# Reading substitutions in a minibinder against flavin reductase

The target is flavin reductase from Micromonospora.

Target sequence: MISHQLGQPPDGPTPDRPRPYPLHATPHTPLRPMWCCRACGRPWPCPMARLLLKTEYEDNQIGLAIYLCGLFYEATRDLYRLNPDDAPAPADMFARFVAWGPHRRPIIRG

Starting binder: SLKEPVQELIKNLEQEGEDLARMILSIILKRAEEKVAEVDPESPEYKGFVAVQNEFMEVIKEYLQ

Here is the predicted structure of the unmutated complex.
Amino acid sequence: MISHQLGQPPDGPTPDRPRPYPLHATPHTPLRPMWCCRACGRPWPCPMARLLLKTEYEDNQIGLAIYLCGLFYEATRDLYRLNPDDAPAPADMFARFVAWGPHRRPIIRG
Amino acid sequence: SLKEPVQELIKNLEQEGEDLARMILSIILKRAEEKVAEVDPESPEYKGFVAVQNEFMEVIKEYLQ
């Protein structure tokens, strides 16, 4: 749970080594099949997960779109398996998983 | 309804992003058709995939005319 937000030098047992996750091993990943965030417990993708994904895919909006569409289907399957009579409608799933992600970069004004 | 979140996506992508939005919608519909064809109709997730297919088919007809 140690943060590097303030640029403080790392100390102790956490050396600078790579993690297996593409999101730099943050705990804001989905806990399946419920799709809550492992770190904060909010519905995934939580605000932090969205920020991290936008940052990671900053230069690859097609890749982000494809990735989020895949997660949309995995979550639809999981949530309908858990509770088919109370699963979210497709519009809610699309808004939750896909619609917020792909963005064009704003044009920089001099 | 899917209209609002699809319109939000198109707005977020703006001018040159309409092609990307259409691509996203087409990918979703194609996969829904695949899932509906391959998943056991008695499974609980079948209901979800059929719902996705129906709603996205309706939205795409509006945007592809």
């Amino acid at each position: 749970m140690i943060s590097h937000q303030l640029g403080q030098p790392p100390d102790g047992p956490t050396p600078d080594r790579p993690r297996p996750y593409p999101l730099h091993a943050t705990p804001h990943t989905p806990l399946r099949p419920m799709w809550c965030c492992r770190a904060c417990g909010r519905p995934w993708p939580c605000p932090m997960a969205r920020l991290l994904l936008k940052t990671e895919y900053e230069d690859n909006q097609i890749g982000l779109a494809i990735y989020l569409c895949g997660l949309f289907y995995e979550a639809t399957r999981d949530l309908y398996r858990l509770n088919p009579d109370d699963a979210p409608a497709p519009a809610d799933m699309f808004a939750r998983f896909v619609a917020w992600g792909p963005h064009r970069r704003p044009i920089i004004r001099g | 309804s899917l209209k609002e979140p699809v319109q939000e996506l198109i707005k977020n992508l703006e001018q040159e992003g309409e092609d990307l939005a259409r691509m996203i919608l087409s990918i979703i519909l194609k996969r829904a058709e695949e899932k509906v064809a391959e998943v056991d109709p008695e499974s609980p997730e079948y209901k979800g995939f059929v719902a996705v297919q129906n709603e996205f088919m309706e939205v795409i007809k509006e945007y592809l005319q």

Every structure and binding outcome here comes from computational prediction; none has been measured.

## Round 1

Q: With the starting binder as the baseline, what do Ile24→Leu in helix 2 and Gly48→Ile in helix 3 do together?

A: Predicted affinity falls, and the baseline stays. Binder residue 24 trades the target's Ala65 and Pro102 for Ile62 and Ile66. Where glycine only grazes the surface, Ile48 rests against target Tyr80 and Pro84. The binder also shifts, so the added bulk may displace it instead of filling a gap, though neither substitution can be blamed alone.

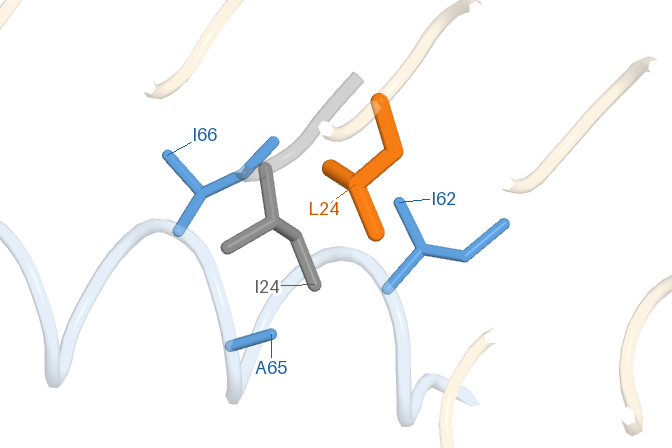
Ile24→Leu near target Ile62, Ala65 and Ile66, with the old binder overlaid on the new pose (old side chain gray, new orange, target blue). Only one of the repeated predictions is pictured each time, with dashes for its possible hydrogen bonds; the description keeps to bonds found in a majority of the models.

## Round 2

Q: What happens with Leu2→Lys, near the start of the binder's first helix?

A: Predicted affinity falls sharply, so leucine stays. Leu2 lies against the target's Ala91 and Phe94, whereas lysine only brushes Ala91. This patch is nonpolar, and a charged side chain probably prefers water to covering it.

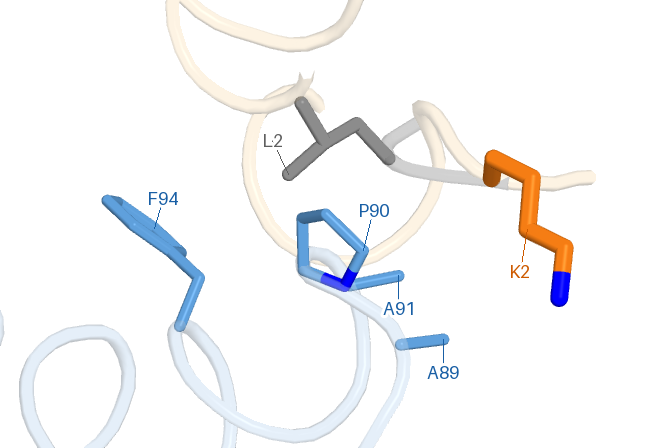
Leu2→Lys beside target Pro90, Ala91 and Phe94.

## Round 3

Q: How does the binder respond to Pro5→Tyr in helix 1?

A: Predicted affinity holds about level, and the baseline is unchanged. Tyrosine keeps proline's contacts with target Phe94 and Ala95 and adds Ala91, while binder Leu9 loses touch with Phe94. The gain and loss may offset each other.

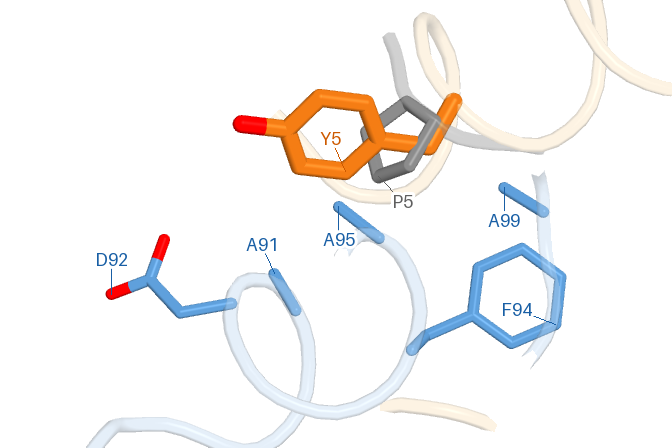
Pro5→Tyr with target Ala91, Phe94 and Ala95.

## Round 4

Q: What follows from pairing Leu13→Ile in helix 1 with Arg31→Leu in helix 2?

A: The pair lowers predicted affinity and is dropped. Ile13 still meets target Pro102 and His103, but Leu31 scarcely reaches target Tyr73, which arginine lies against. Binder Ile28 and Ala32 also lose their backbone hydrogen bonds to that tyrosine. A looser hold on Tyr73 is a plausible cause, but the substitutions are not tested apart.

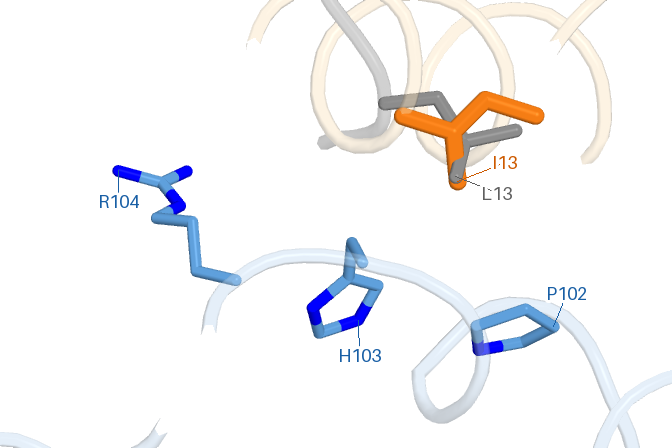
Leu13→Ile next to target Pro102, His103 and Arg104.

## Round 5

Q: How does Arg31→Thr fare alongside Phe49→Met in helix 3?

A: There is a large fall in predicted affinity, and neither is kept. The short Thr31 loses target Tyr73 and finds no lasting partner. Met49 retains phenylalanine's neighbours on the target, Tyr73, Thr76 and Arg77. The binder shifts, and helix 1 gives up contacts with target Ala95, Ala99 and Pro102, so the cost may extend beyond the substituted sites.

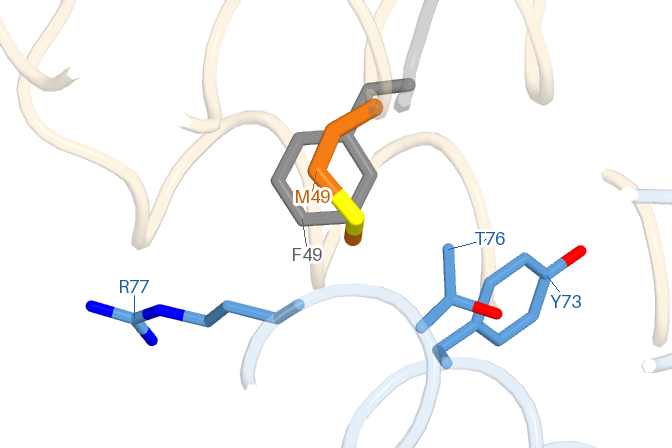
Phe49→Met with target Tyr73, Thr76 and Arg77.

## Round 6

Q: What is the effect of Leu2→Glu together with Glu55→Gln in helix 3?

A: Predicted affinity falls steeply; the baseline stands. Glu2 loses target Phe94 and only skims Ala91, while Gln55 has a fainter contact with target Pro90 than glutamate does. The result echoes lysine at position 2, suggesting that neither charge suits this patch, although Gln55 may share the blame.

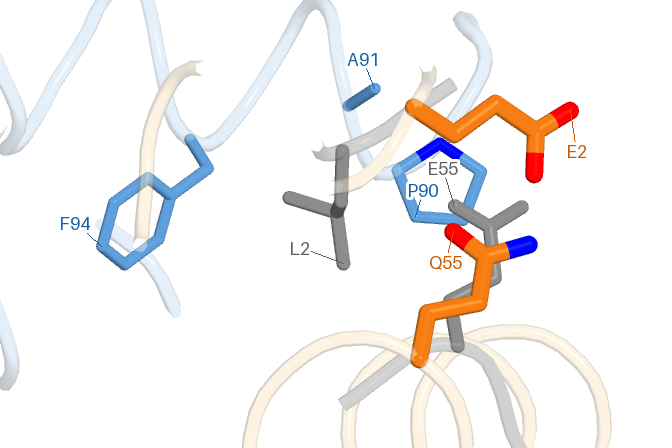
Glu55→Gln and Leu2→Glu around target Pro90, Ala91 and Phe94.

## Round 7

Q: What does an aromatic side chain do at the same binder position, with Leu2→Phe?

A: Predicted affinity falls far below the baseline, which keeps its leucine. The ring touches target Ala91 and Phe94 and adds Pro90. Elsewhere, binder Leu13 leaves target His103, and binder Lys47 loses its salt bridge to target Asp85. Being nonpolar appears insufficient here: size and shape probably matter too.

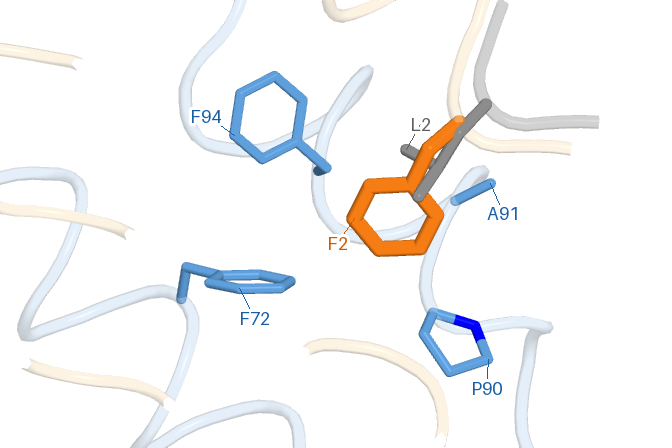
Leu2→Phe among target Phe72, Pro90, Ala91 and Phe94.

## Round 8

Q: What comes of Gly17→Trp, in the loop after the binder's first helix?

A: Predicted affinity falls heavily, and glycine is retained. Gly17 makes only glancing contact with target Arg104, and the tryptophan variant cannot be placed reliably, leaving no new contacts to interpret. Glycine allows turns that other residues resist, so the loop may need its flexibility or small size.

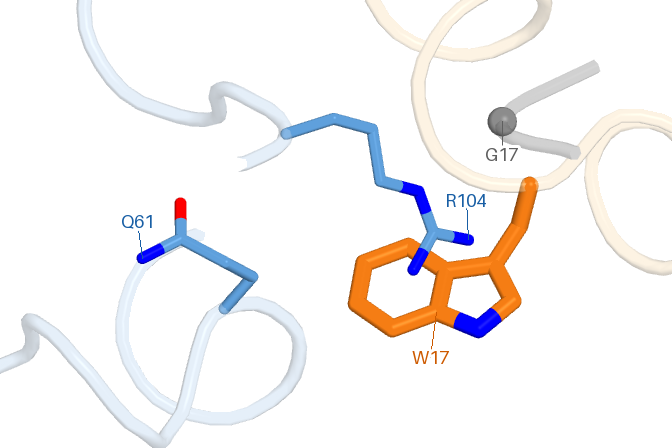
Gly17→Trp near target Gln61 and Arg104, with the variant overlaid on the earlier design's pose.

## Round 9

Q: How does Ser1→Tyr, at the binder's amino terminus, compare with the baseline?

A: It lowers predicted affinity and is set aside. Serine hardly meets target Ala91, and tyrosine likewise only grazes Pro90 and Ala91. The binder moves, with helix 1 losing contacts to target Ala95, Ala99 and Pro102. The ring seems to disturb the fit without finding a seat of its own.

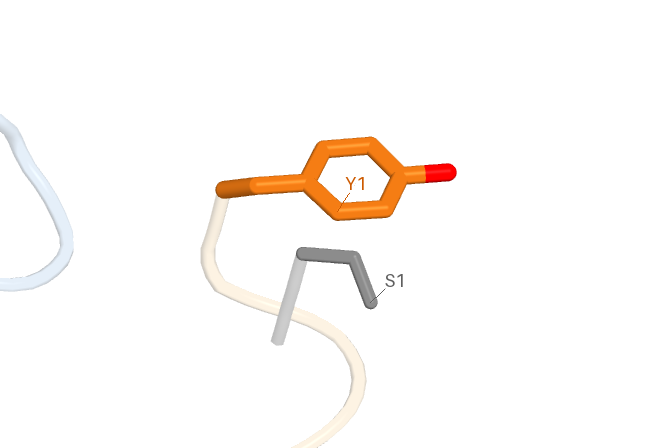
Ser1→Tyr, with the old binder overlaid on the new pose and no target residue near enough to draw.

## Round 10

Q: What results from Val52→Leu in helix 3?

A: A sharp fall in predicted affinity leaves valine in place. Leucine keeps the target's Phe72, Tyr73 and Pro90 and adds Thr76. However, binder Ile28, Lys47 and Ala51 lose their packing against target Tyr73, Tyr80 and Pro90, respectively. In a snug site, even one extra carbon may push neighbouring side chains off their partners.

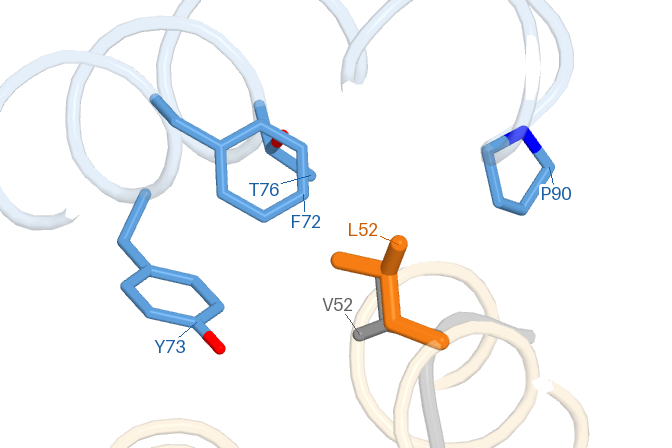
Val52→Leu with target Phe72, Tyr73, Thr76 and Pro90.

## Round 11

Q: What do Leu13→Phe in helix 1 and Phe56→Tyr in helix 3 do as a pair?

A: Predicted affinity falls a long way, and both are discarded. Phe13 keeps target Pro102 and His103 and adds Arg104, while Tyr56 stays against target Phe94. These contacts do not explain the result. Crowding at position 13 or a poorly accommodated hydroxyl at 56 are possibilities only.

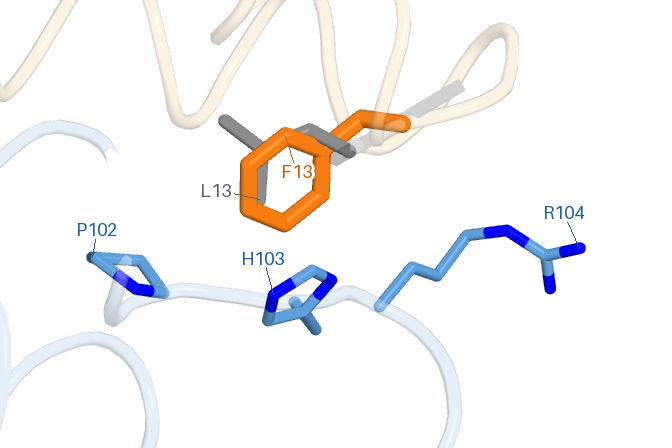
Leu13→Phe beside target Pro102, His103 and Arg104.

## Round 12

Q: How does the binder respond to Ala51→Lys in helix 3?

A: Predicted affinity rises, making this variant the baseline. Alanine touches target Pro90, yet lysine has no stable partner. The binder settles differently: its Leu2 reaches target Pro90, its Glu8 forms a salt bridge with target Arg104, and its Asn12 hydrogen-bonds to the backbone of target Pro102. Some other helix 1 contacts are lost, but the benefit probably comes indirectly from this new seating.

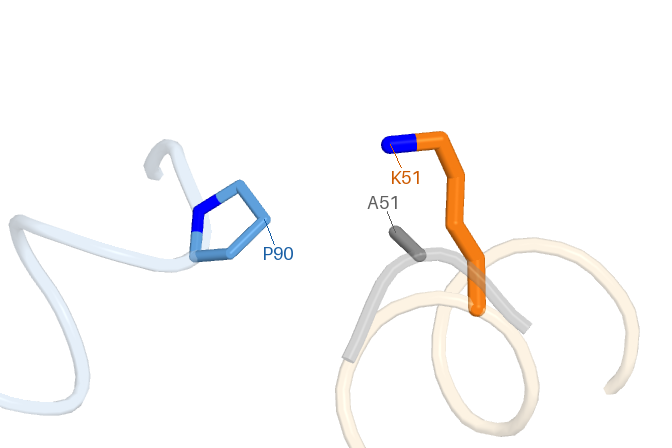
Ala51→Lys near target Pro90.

## Round 13

Q: With Lys51 in the binder, what does Leu2→Ser do?

A: Predicted affinity falls sharply, and leucine remains. In this baseline Leu2 covers target Pro90, Ala91 and Phe94; serine merely brushes Ala91. The salt bridge from binder Glu8 to target Arg104 also disappears. A small polar residue presumably leaves the nonpolar patch exposed.

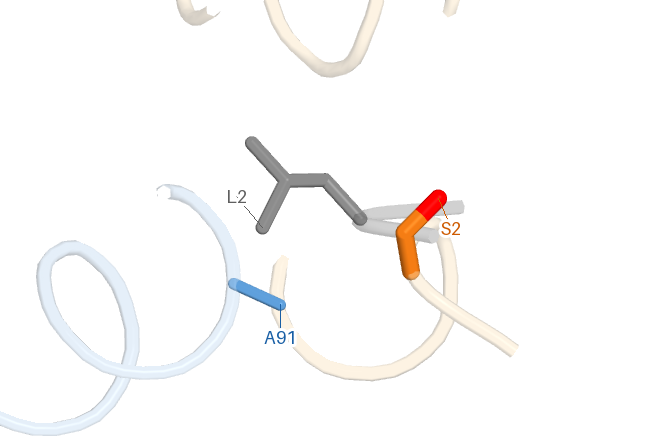
Leu2→Ser near target Ala91, with the old binder overlaid on the new pose.

## Round 14

Q: What happens when Gln15→Glu in helix 1 accompanies Lys35→Phe in helix 2?

A: Predicted affinity falls, so the baseline holds. Binder residue 15 leaves target Arg104 and hydrogen-bonds to His103, forming no salt bridge despite its new charge. Phe35 keeps target Tyr73 and adds Glu74, an acidic neighbour that may suit a nonpolar ring poorly. The contacts do not single out either substitution.

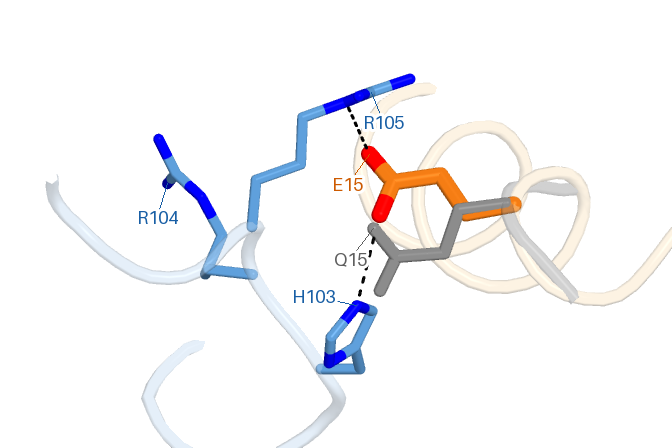
Gln15→Glu with target His103, Arg104 and Arg105.

## Round 15

Q: What is the effect of Lys35→Arg on its own?

A: Predicted affinity is essentially unchanged, and lysine stays. Arginine preserves the positive charge and the contact with target Tyr73, adding a backbone hydrogen bond to it. Binder Glu8 and Asn12 meanwhile lose their polar links to target Arg104, which may cancel any gain.

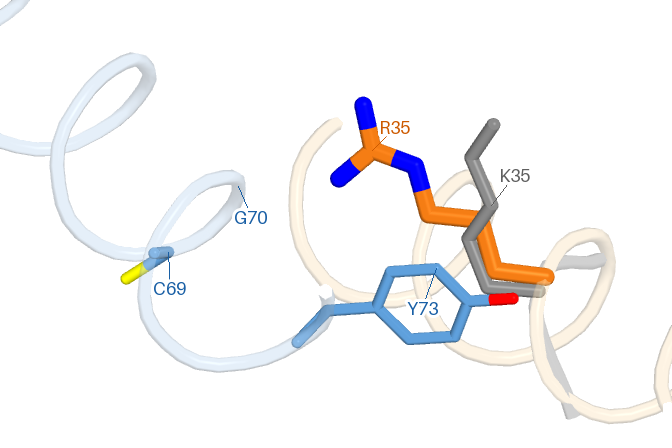
Lys35→Arg beside target Cys69, Gly70 and Tyr73.

## Round 16

Q: How does Gln15→Tyr fare in helix 1?

A: Predicted affinity hardly moves, and the substitution is not adopted. Both side chains lie against target Arg104, with no contacts changing elsewhere. The site appears to have room for a ring without rewarding it.

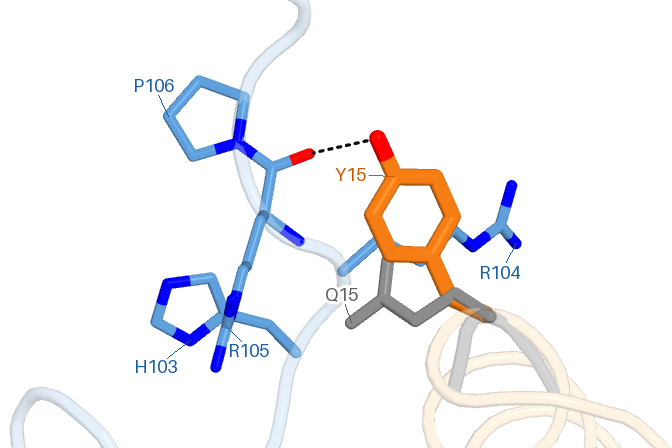
Gln15→Tyr alongside target His103, Arg104, Arg105 and Pro106.

## Round 17

Q: What follows from Val6→Gly and Leu9→Trp, both in helix 1?

A: The fall in predicted affinity is large, and neither carries forward. In the baseline both residues touch target Phe94, and Leu9 also meets target Pro102. The variant has no dependable placement. Glycine removes a side chain and tends to weaken helices, while tryptophan may be too bulky; either could be responsible.

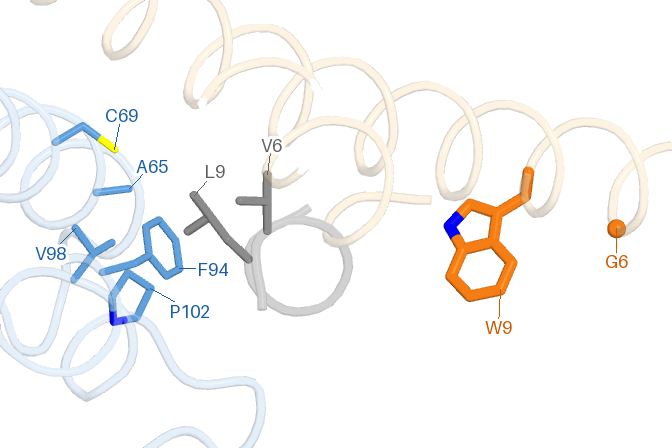
Leu9→Trp and Val6→Gly near target Phe94, Val98 and Pro102, with the variant overlaid on the earlier design's pose.

## Round 18

Q: What comes of Phe49→Val in helix 3?

A: Predicted affinity rises, and Val49 joins Lys51 in the baseline. Valine meets the same target residues as phenylalanine, Tyr73, Thr76 and Arg77, while binder Asn12 loses a hydrogen bond to target Arg104. The contacts alone do not explain the gain. A compact side chain may simply sit more comfortably against this target helix.

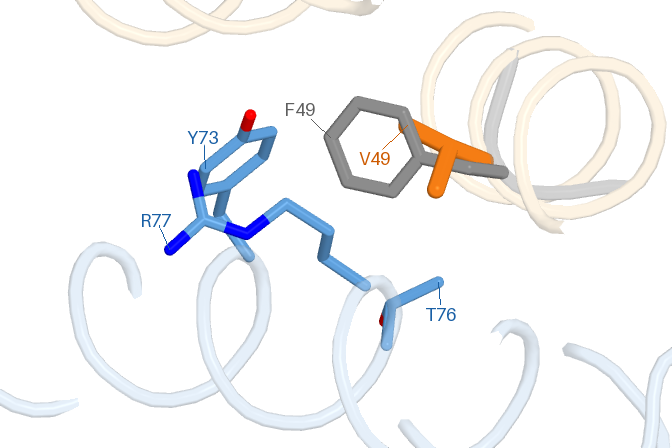
Phe49→Val with target Tyr73, Thr76 and Arg77.

## Round 19

Q: What do Ile24→Ala in helix 2 and Gln53→Met in helix 3 do together?

A: They raise predicted affinity, and both enter the baseline. Ala24 keeps target Ile62 and Ile66 with less bulk. Met53 adds target Phe72 to glutamine's contact with Tyr73, and its flexible, nonpolar chain plausibly suits those rings. Binder Leu9, Glu16 and Ile27 also gain target Val98, Gln61 and Ile66, respectively. The fit may be closer, but the credit belongs to the pair.

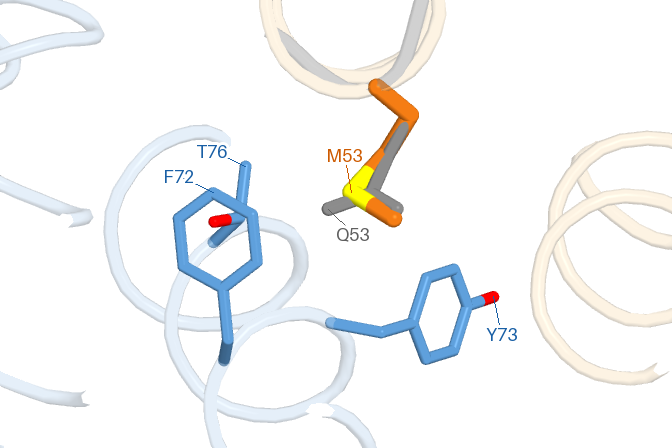
Gln53→Met beside target Phe72, Tyr73 and Thr76.

## The best design and what the target wants

The best design carries Ile24→Ala, Phe49→Val, Ala51→Lys and Gln53→Met. Its predicted affinity is far above that of the starting binder, and its interface is modelled with confidence.

Final binder: SLKEPVQELIKNLEQEGEDLARMALSIILKRAEEKVAEVDPESPEYKGVVKVMNEFMEVIKEYLQ

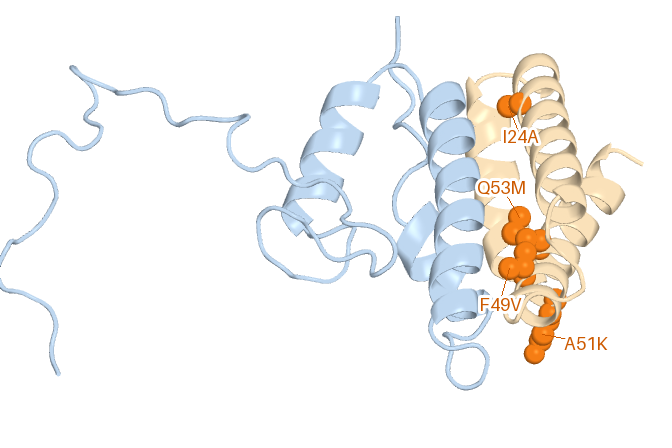
The whole final complex, with the target pale blue, the binder pale orange and side chains that differ from the start as orange spheres.

The predictions favor a largely nonpolar binder face with closely matched side-chain sizes. Binder Leu2, Pro5, Val6, Leu9 and Phe56 gather around target Phe94. Leucine is strongly preferred at position 2, where charged, small polar and aromatic replacements all fare badly.

Along the target helix running from Ile62 to Arg77, the predictions favor compact valines at binder positions 49 and 52, with alanine at 24 and methionine at 53 supported as a pair. Polar contacts flank this core: binder Glu45 and Glu16 form salt bridges with target Arg81 and Arg105, respectively, though neither is tested directly. Lysine outperforms alanine at binder position 51 without a steady contact, and tyrosine at 5 or 15 and arginine at 35 are tolerated.

The predictions discourage extra bulk at binder positions 1, 2 and 52, and tryptophan in place of the loop's Gly17. Substitutions at 6, 9, 13, 31 and 56 call for caution, though they are tested only in pairs. A side chain that touches more of this target often costs contacts elsewhere, so the fit of the whole binder is the better guide to predicted affinity.